# Antibody Fv designs against Chlamydia UPF0235 protein CPn_0497

The starting design was an antibody Fv that sat across the C-terminal helix and tail of the Chlamydia UPF0235 protein CPn_0497/CP_0257/CPj0497/CpB0517, also reaching a strand and a second helix.

Target sequence: MDDSWILEVKVTPKAKENKIVGFDGQALKVRVTEPPEKGKANDAVISLLAKALSLPKRDVTLIAGETSRKKKFLLPNRVQDIIFSLHIDV

Starting design: VH: EVQLVQSGAEVKKPGSSVKVSCKASGGIFQLSVISWVRQAPGQGLEWMGGIKVLIDRANYAQKFQGRVTITADESTSTAYMELSSLRSEDTAVYYCARKLLGKGPRDIVSWGQGTLVTVSS VL: NFMLTQPHSVSESPGKTVTISCTRSSGSIERKYLYWYQQRPGSAPTTVIYRGNERPSGVPDRFSGSIDSSSNSASLTISGLKTEDEADYYCQSGVRGGTLMVFGGGTKLTVL

In silico complex, binder last:
């Protein structure tokens, strides 16, 4: 069984592309093309993270910030090192 | 298994530019960290720069800042290095090298076969 | 901001053991970012050690890597030397998740 950890994400909806931008402090910045209404941006972020990390969507769980630009997602430990590798920009 | 196939050798005149490609097969290309390393005849390995494909972020060695551009195209699983304002001392074999974001076996570096760039008048 | 220093050349007889050193000039050497590459004449480098002491699949177990924190150095040890081990060897250090590769100057191994 894979333990889980919490990723903070800062979302820009209505962007021109779906993209993982990089960290801004402790939060991973992402852009999605979908609007914020009716959970569309949230679904786009889940899809973006799942695709980038080769996870099924059910393993990317929104646990906080459903209506906020700052969100928290529960992710499996097996992808933590991938995401953590984005902190270092050299 | 990951393979990196580079574009063929080139002969260039001083002042021109060269763009070398590095096509990756195997693995998840968007998780690639691709570096470009050159080796002048009889010399050691010299890092030029690299790119984190996932976030489309390139970093460059200070020596090459302003002359080198490193890009990646996810649709073709190909990275590129373009070196401008070529001089005779840029004659070298240019390698791409790749690892994946993460740790453990993802840290294993694979090398392309190399691309000879000859700059002569 | 740091350099890796290797001997220019080493030589040893077939069947014997050789150790190639790699000393970091500033900051602490870190096993998990430390690599050794083998480059035979006319060929691209290949990885023989990653994460300081691990071997990729297909690399013989007579290749080993180690770190000595007190001397701020890494070592590549090749036991049971074979003539095919004659090559240039480079140590390289990077950073976590980064693109940076700092290379040592390389060591020419001659198997006499």
């Amino acid at each position: 069984m894979d333990d889980s950890w919490i990723l903070e994400v800062k979302v820009t909806p209505k962007a021109k592309e779906n993209k993982i931008v990089g960290f801004d402090g402790q939060a991973l910045k992402v852009r999605v093309t979908e609007p914020p209404e009716k959970g569309k941006a949230n679904d786009a972020v889940i899809s973006l993270l799942a695709k980038a990390l080769s996870l099924p969507k059910r393993d990317v769980t929104l646990i906080a910030g459903e209506t906020s630009r700052k969100k928290k997602f529960l992710l499996p430990n097996r992808v933590q090192d991938i995401i953590f590798s984005l902190h270092i920009d050299v | 298994e990951v393979q990196l196939v580079q574009s063929g050798a080139e002969v260039k005149k001083p002042g021109s530019s060269v763009k070398v490609s590095c096509k990756a097969s195997g693995g998840i290309f968007q998780l690639s960290v691709i570096s470009w390393v050159r080796q002048a005849p009889g010399q050691g390995l010299e890092w030029m720069g690299g790119i984190k494909v996932l976030i489309d972020r390139a970093n460059y060695a200070q020596k090459f800042q302003g002359r080198v551009t490193i890009t990646a195209d996810e649709s073709t699983s190909t990275a590129y290095m373009e070196l401008s304002s070529l001089r005779s001392e840029d004659t070298a074999v240019y390698y791409c090298a790749r690892k994946l974001l993460g740790k453990g076996p993802r840290d294993i570096v694979s090398w392309g076969q190399g691309t000879l760039v000859t700059v002569s008048s | 901001n740091f350099m890796l220093t290797q001997p220019h050349s080493v030589s040893e007889s077939p069947g014997k053991t050789v150790t190639i050193s790699c000393t970091r000039s500033s900051g602490s050497i870190e096993r998990k970012y430390l690599y050794w590459y083998q480059q035979r004449p006319g060929s691209a480098p290949t990885t023989v050690i990653y994460r300081g002491n691990e071997r990729p699949s297909g690399v013989p177990d007579r290749f080993s890597g180690s770190i000595d924190s007190s001397s701020n150095s890494a070592s590549l040890t090749i036991s049971g030397l074979k003539t095919e081990d004659e090559a240039d060897y480079y140590c390289q250090s990077g950073v976590r998740g980064g693109t940076l590769m700092v290379f040592g100057g390389g060591t020419k191994l001659t198997v006499l």

All structures and changes in binding described here were computed, not measured. Residues are numbered sequentially along each chain, not by an antibody scheme.

In CDR-H2, heavy-chain L54 and I55 lay against a hydrophobic patch formed by target I20, V21 and L86. Heavy-chain L31, L101 and R106 met target I82 on the C-terminal helix, while heavy-chain K103 and light-chain R96 formed salt bridges with target D81. Heavy-chain Q30 hydrogen-bonded to the backbone of target K51 and A52. Heavy-chain K52, R57 and N59, together with light-chain CDR-L3, held the target's tail from I88 to V90.

1. Heavy-chain I55D was predicted to bind far more weakly than the starting design, which remained the running best. The isoleucine had rested on target I20, V21 and L86, and with aspartate the Fv could not be placed reliably. Burying a charge among those nonpolar side chains was probably too costly.

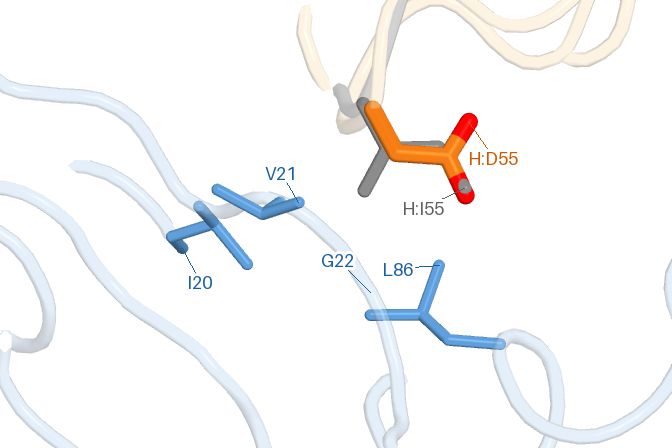
Heavy-chain I55D overlaid on the earlier pose beside target I20, V21, G22 and L86, with the old side chain gray, the new one orange and target residues blue. These views use one predicted model apiece and draw its polar contacts as dashes; the text goes by what most predictions agree on, which may be fewer bonds.

2. Heavy-chain R106N came out ahead in the prediction and became the running best. The arginine in CDR-H3 had leaned on target I82, whereas the asparagine made no lasting contact. Elsewhere, heavy-chain N59 gained a hydrogen bond to the backbone of target D89, so the benefit may have come from a small shift in how the Fv sat.

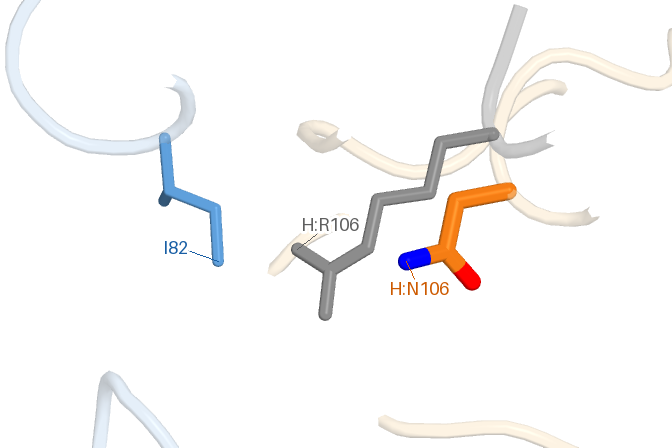
Heavy-chain R106N beside target I82.

3. Heavy-chain K103P with light-chain V95G/L100I came out behind the running best in the prediction. The lysine had paired with target D81, the valine had grazed the tail, and the leucine had covered target V90. The new pose was uncertain. Proline could not have kept the salt bridge, though none of the swaps was tested alone.

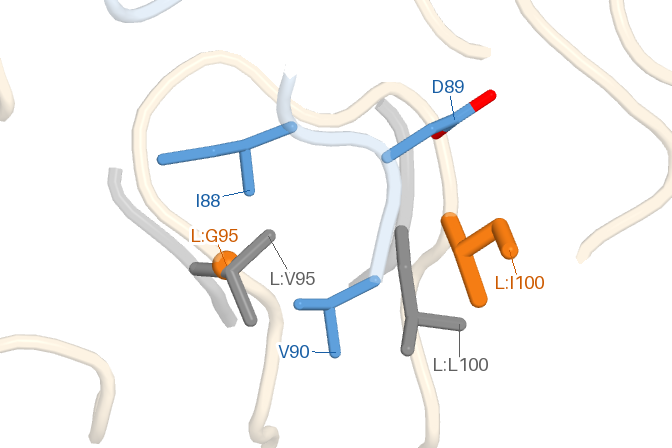
Light-chain V95G/L100I beside target I88, D89 and V90.

4. For heavy-chain I55L/R57F/L101I with light-chain L100Q, much weaker binding was predicted, and no dependable pose emerged. Phenylalanine removed the charge that had paired with target D89, and glutamine put a polar group where leucine had met target V90. The other two swaps reshaped side chains on the hydrophobic patch and target I82. Any of these could have contributed.

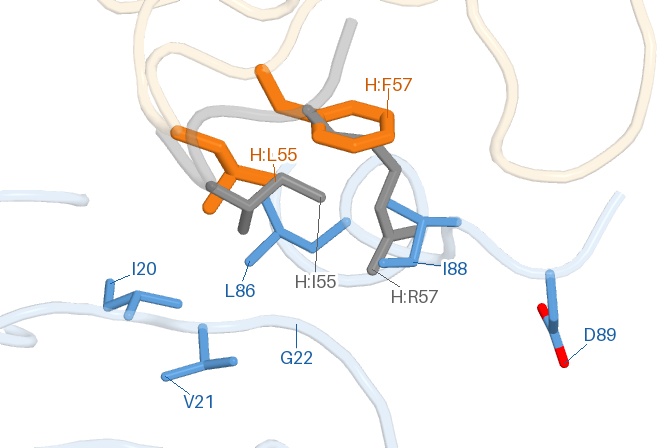
Heavy-chain I55L/R57F near target I20, V21, L86 and D89.

5. Light-chain R96I left predicted binding about the same and was not kept. The CDR-L3 arginine's salt bridge with target D81 gave way to a glancing contact with target I88. That bridge therefore seemed dispensable, perhaps because heavy-chain K103 also paired with the same aspartate.

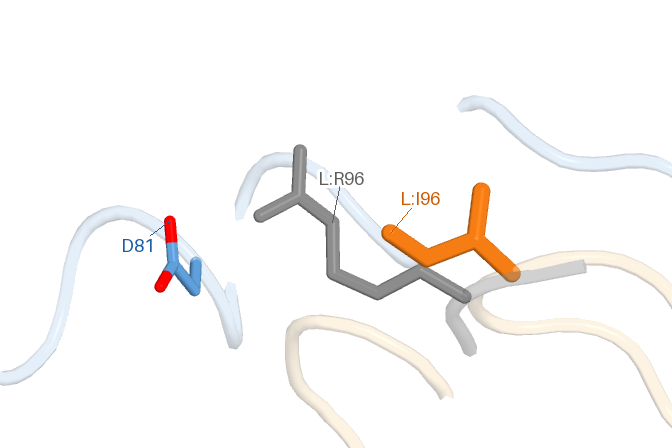
Light-chain R96I beside target D81.

6. Heavy-chain Q30E fell far behind in the prediction. In the running best, this CDR-H1 glutamine only brushed target K51, and the glutamate design had no reliable placement. An acid near a lysine might have been expected to help, so the contacts did not explain the loss.

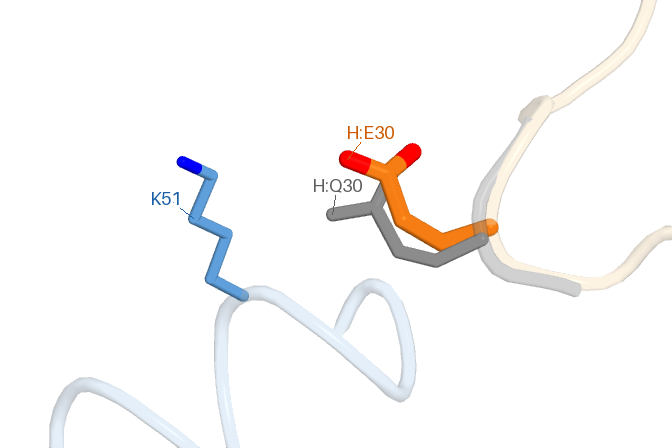
Heavy-chain Q30E beside target K51.

7. Heavy-chain L54N/G102Y with light-chain R96L/L100E was predicted to bind much more weakly. The heavy-chain leucine had nestled against target I20, A52 and L86, and the light-chain leucine against target V90, so both swaps made a nonpolar contact polar. Tyrosine added bulk near target I82, and the arginine that bridged to target D81 was gone. Lost hydrophobic packing was a plausible cause, but the pose was too uncertain to tell.

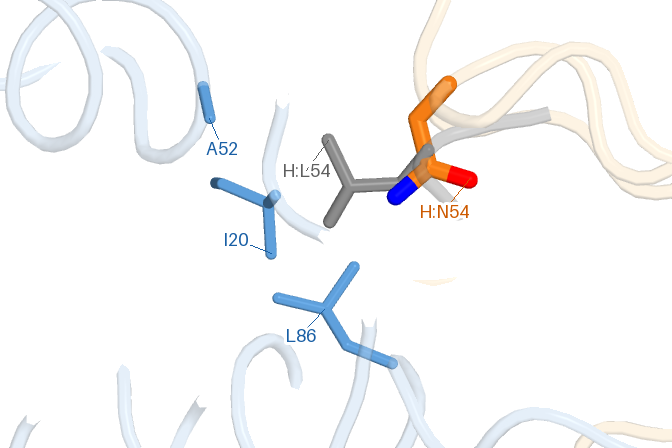
Heavy-chain L54N among target I20, A52 and L86.

8. The prediction put heavy-chain L54M/I55W with light-chain R96K far behind, without a trustworthy pose. Lysine preserved the charge that had faced target D81, and both heavy-chain positions on the patch stayed hydrophobic. Shape was thus a likely problem, especially the bulk of tryptophan, although this design did not isolate it.

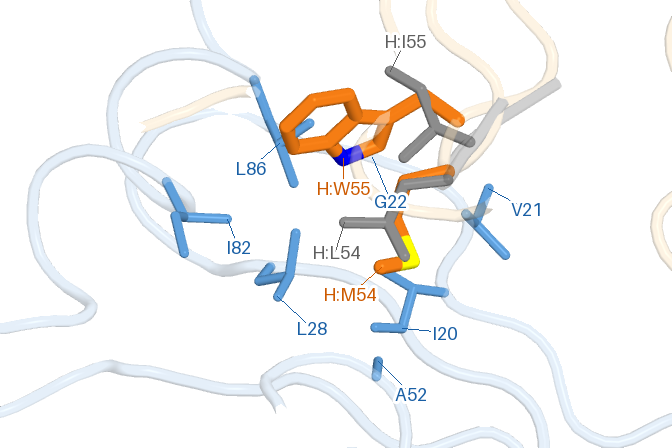
Heavy-chain L54M/I55W overlaid on the earlier pose, near target I20, V21, A52 and L86.

9. Heavy-chain K52L/R57K/L101F with light-chain L100W was predicted to bind more weakly. Leucine could not replace the lysine's hydrogen bonds to the backbone of target S85 and I88, while the charge facing target D89 was retained. The aromatic rings may have crowded target I82 and V90, where leucines had fitted, but no firm pose was available to show this.

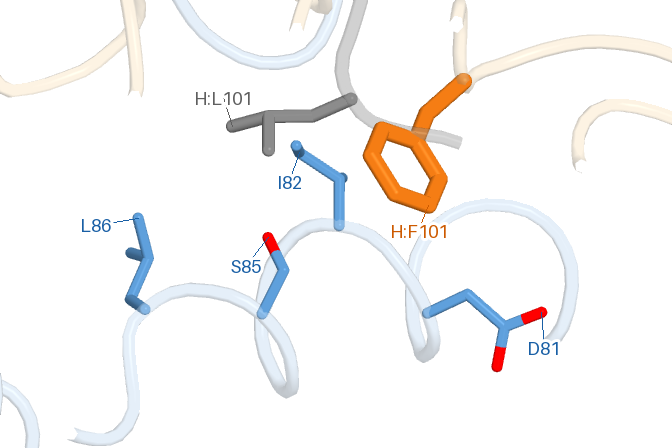
Heavy-chain L101F beside target D81, I82, S85 and L86.

10. Heavy-chain L31I/I55M/R57L/L101M came out far behind in the prediction, and its placement was unresolved. Three swaps kept hydrophobic character but changed the shapes presented to target I82 and the patch. The fourth removed the arginine that paired with target D89. Poorer fit, the missing salt bridge or both could have been responsible.

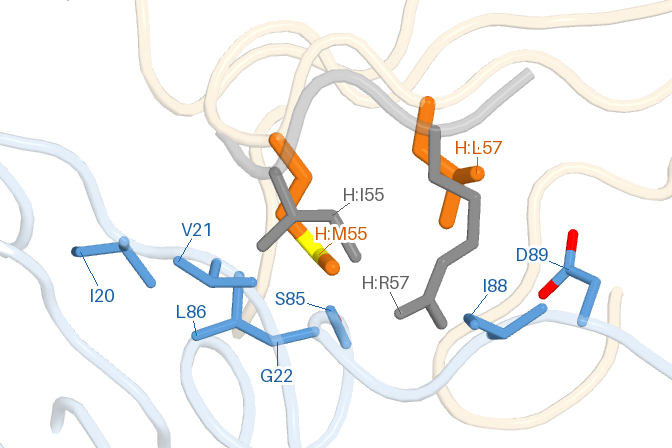
Heavy-chain I55M/R57L near target I20, V21, L86 and D89.

11. With heavy-chain L31P/L101K and light-chain R96N, the Fv was predicted to bind far more weakly. Both leucines had pressed on target I82, and the arginine had bridged to target D81. No convincing pose was found. A charge beside the target's isoleucine, or a proline distorting CDR-H1, may have loosened the hold on the helix.

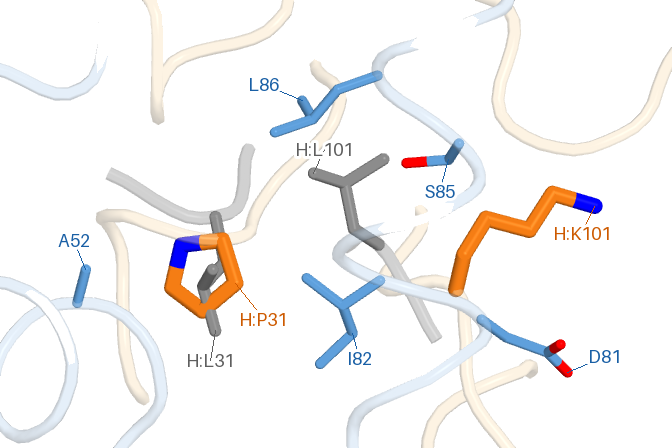
Heavy-chain L31P/L101K near target A52, I82, S85 and L86.

12. Heavy-chain I55W on its own landed far behind in the prediction. Isoleucine's fit against target I20, V21 and L86 gave way to an ill-defined pose. Taken with design 1, this suggested that the site tolerated neither a negative charge nor a large ring. This swap could also have been enough to account for design 8.

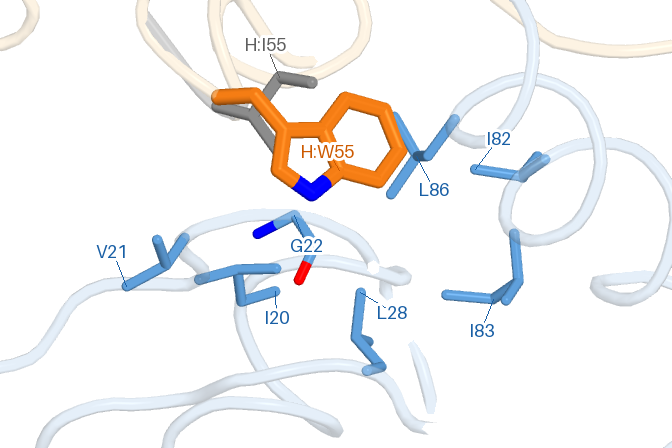
Heavy-chain I55W overlaid on the earlier pose, among target I20, V21, L28, I82 and L86.

13. Heavy-chain Q30H with light-chain E30R/V95G was predicted to bind much more tightly, and all three swaps entered the running best. Where glutamine had only skimmed target K51, histidine lay against target A52 and hydrogen-bonded to its backbone. Neither new light-chain residue touched the target consistently. The histidine, whose ring offers both a packing surface and a hydrogen-bond donor that glutamate lacked, was the likeliest contributor, but it was not tested alone.

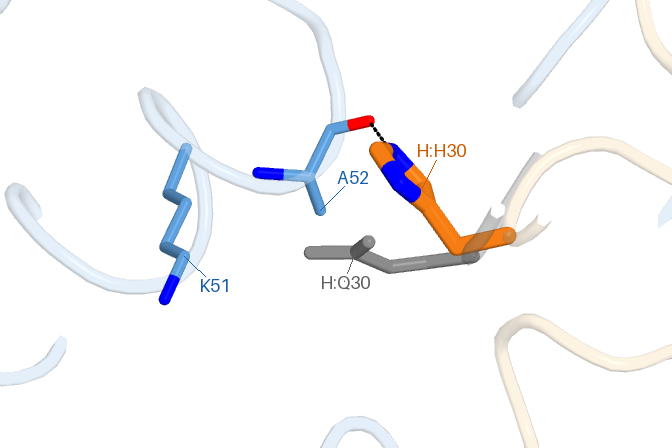
Heavy-chain Q30H beside target K51 and A52.

14. Heavy-chain H30M/L101Q with light-chain R96H/G98M came out far behind the new running best in the prediction, with no settled pose. Methionine could not donate the hydrogen bond to target A52, and glutamine was a polar substitute for the leucine on target I82 and S85. The light-chain swaps removed the arginine paired with target D81 and added bulk beside the tail. Their separate effects were unknown.

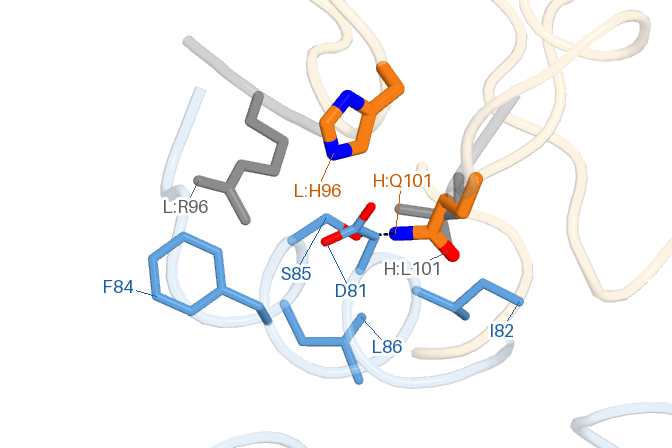
Heavy-chain L101Q and light-chain R96H beside target D81, I82, F84, S85 and L86.

15. Heavy-chain K52I/N59Y/N106R with light-chain T99V came out far ahead in the prediction and became the running best. In CDR-H2, hydrogen bonds to the target's backbone were exchanged for nonpolar contacts, with isoleucine on target I88 and tyrosine on target I88 and V90. The restored heavy-chain R106 met target I82 and formed a salt bridge with target D81. Light-chain R96 left that aspartate to lie against target H87 and hydrogen-bond with the backbone of target H87 and D89, while light-chain V99 only grazed target I88. Better coverage of the tail probably helped, but the gain belonged to the four swaps together.

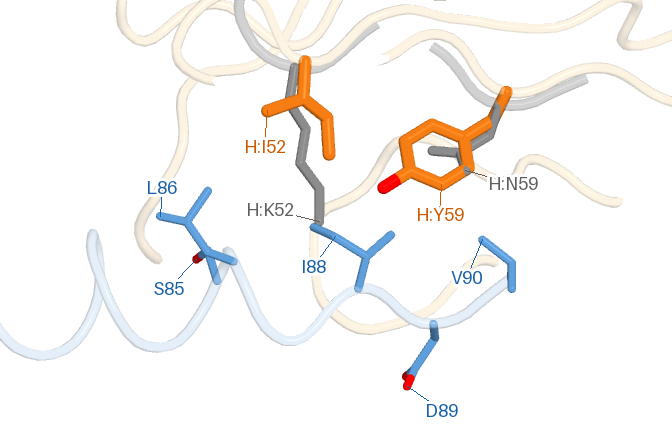
Heavy-chain K52I/N59Y near target S85, L86, I88, D89 and V90.

Design 15 was the best overall, with a confidently modelled interface and much tighter predicted binding than the start. It carried heavy-chain Q30H/K52I/N59Y and light-chain E30R/V95G/T99V, the swap from design 2 having been reversed.

Final design: VH: EVQLVQSGAEVKKPGSSVKVSCKASGGIFHLSVISWVRQAPGQGLEWMGGIIVLIDRAYYAQKFQGRVTITADESTSTAYMELSSLRSEDTAVYYCARKLLGKGPRDIVSWGQGTLVTVSS VL: NFMLTQPHSVSESPGKTVTISCTRSSGSIRRKYLYWYQQRPGSAPTTVIYRGNERPSGVPDRFSGSIDSSSNSASLTISGLKTEDEADYYCQSGGRGGVLMVFGGGTKLTVL

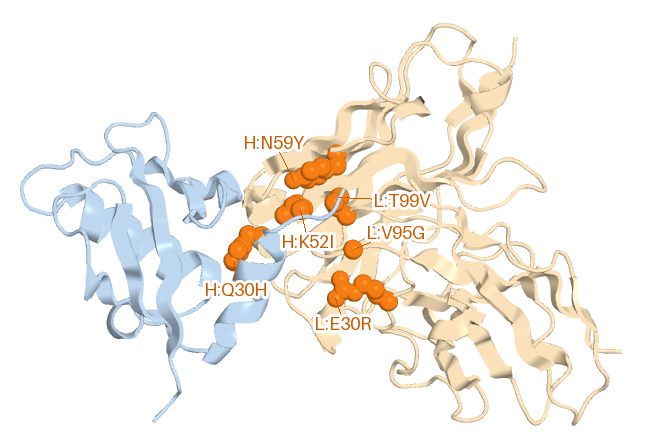
The final complex, with the target pale blue, the Fv pale orange and side chains that differ from the start as orange spheres.

Against this target, the predictions favored closely fitted hydrophobic side chains bordered by hydrogen bonds. The clearest case was isoleucine at heavy-chain 55, on target I20, V21 and L86. Leucines at heavy-chain 31, 54 and 101 and light-chain 100 covered the neighboring nonpolar surface, and every design that replaced one fell behind, though always alongside other swaps. The best combination also put an aliphatic residue at heavy-chain 52 and an aromatic one at heavy-chain 59 against the tail, with histidine at heavy-chain 30 bonding to target A52.

The predictions were more flexible around target D81, where the salt bridge from light-chain 96 was dispensable and heavy-chain 106 supplied one in the final design. They argued most directly against aspartate or tryptophan at heavy-chain 55 and glutamate at heavy-chain 30, and more tentatively against making the interface leucines polar, charged or bulkier.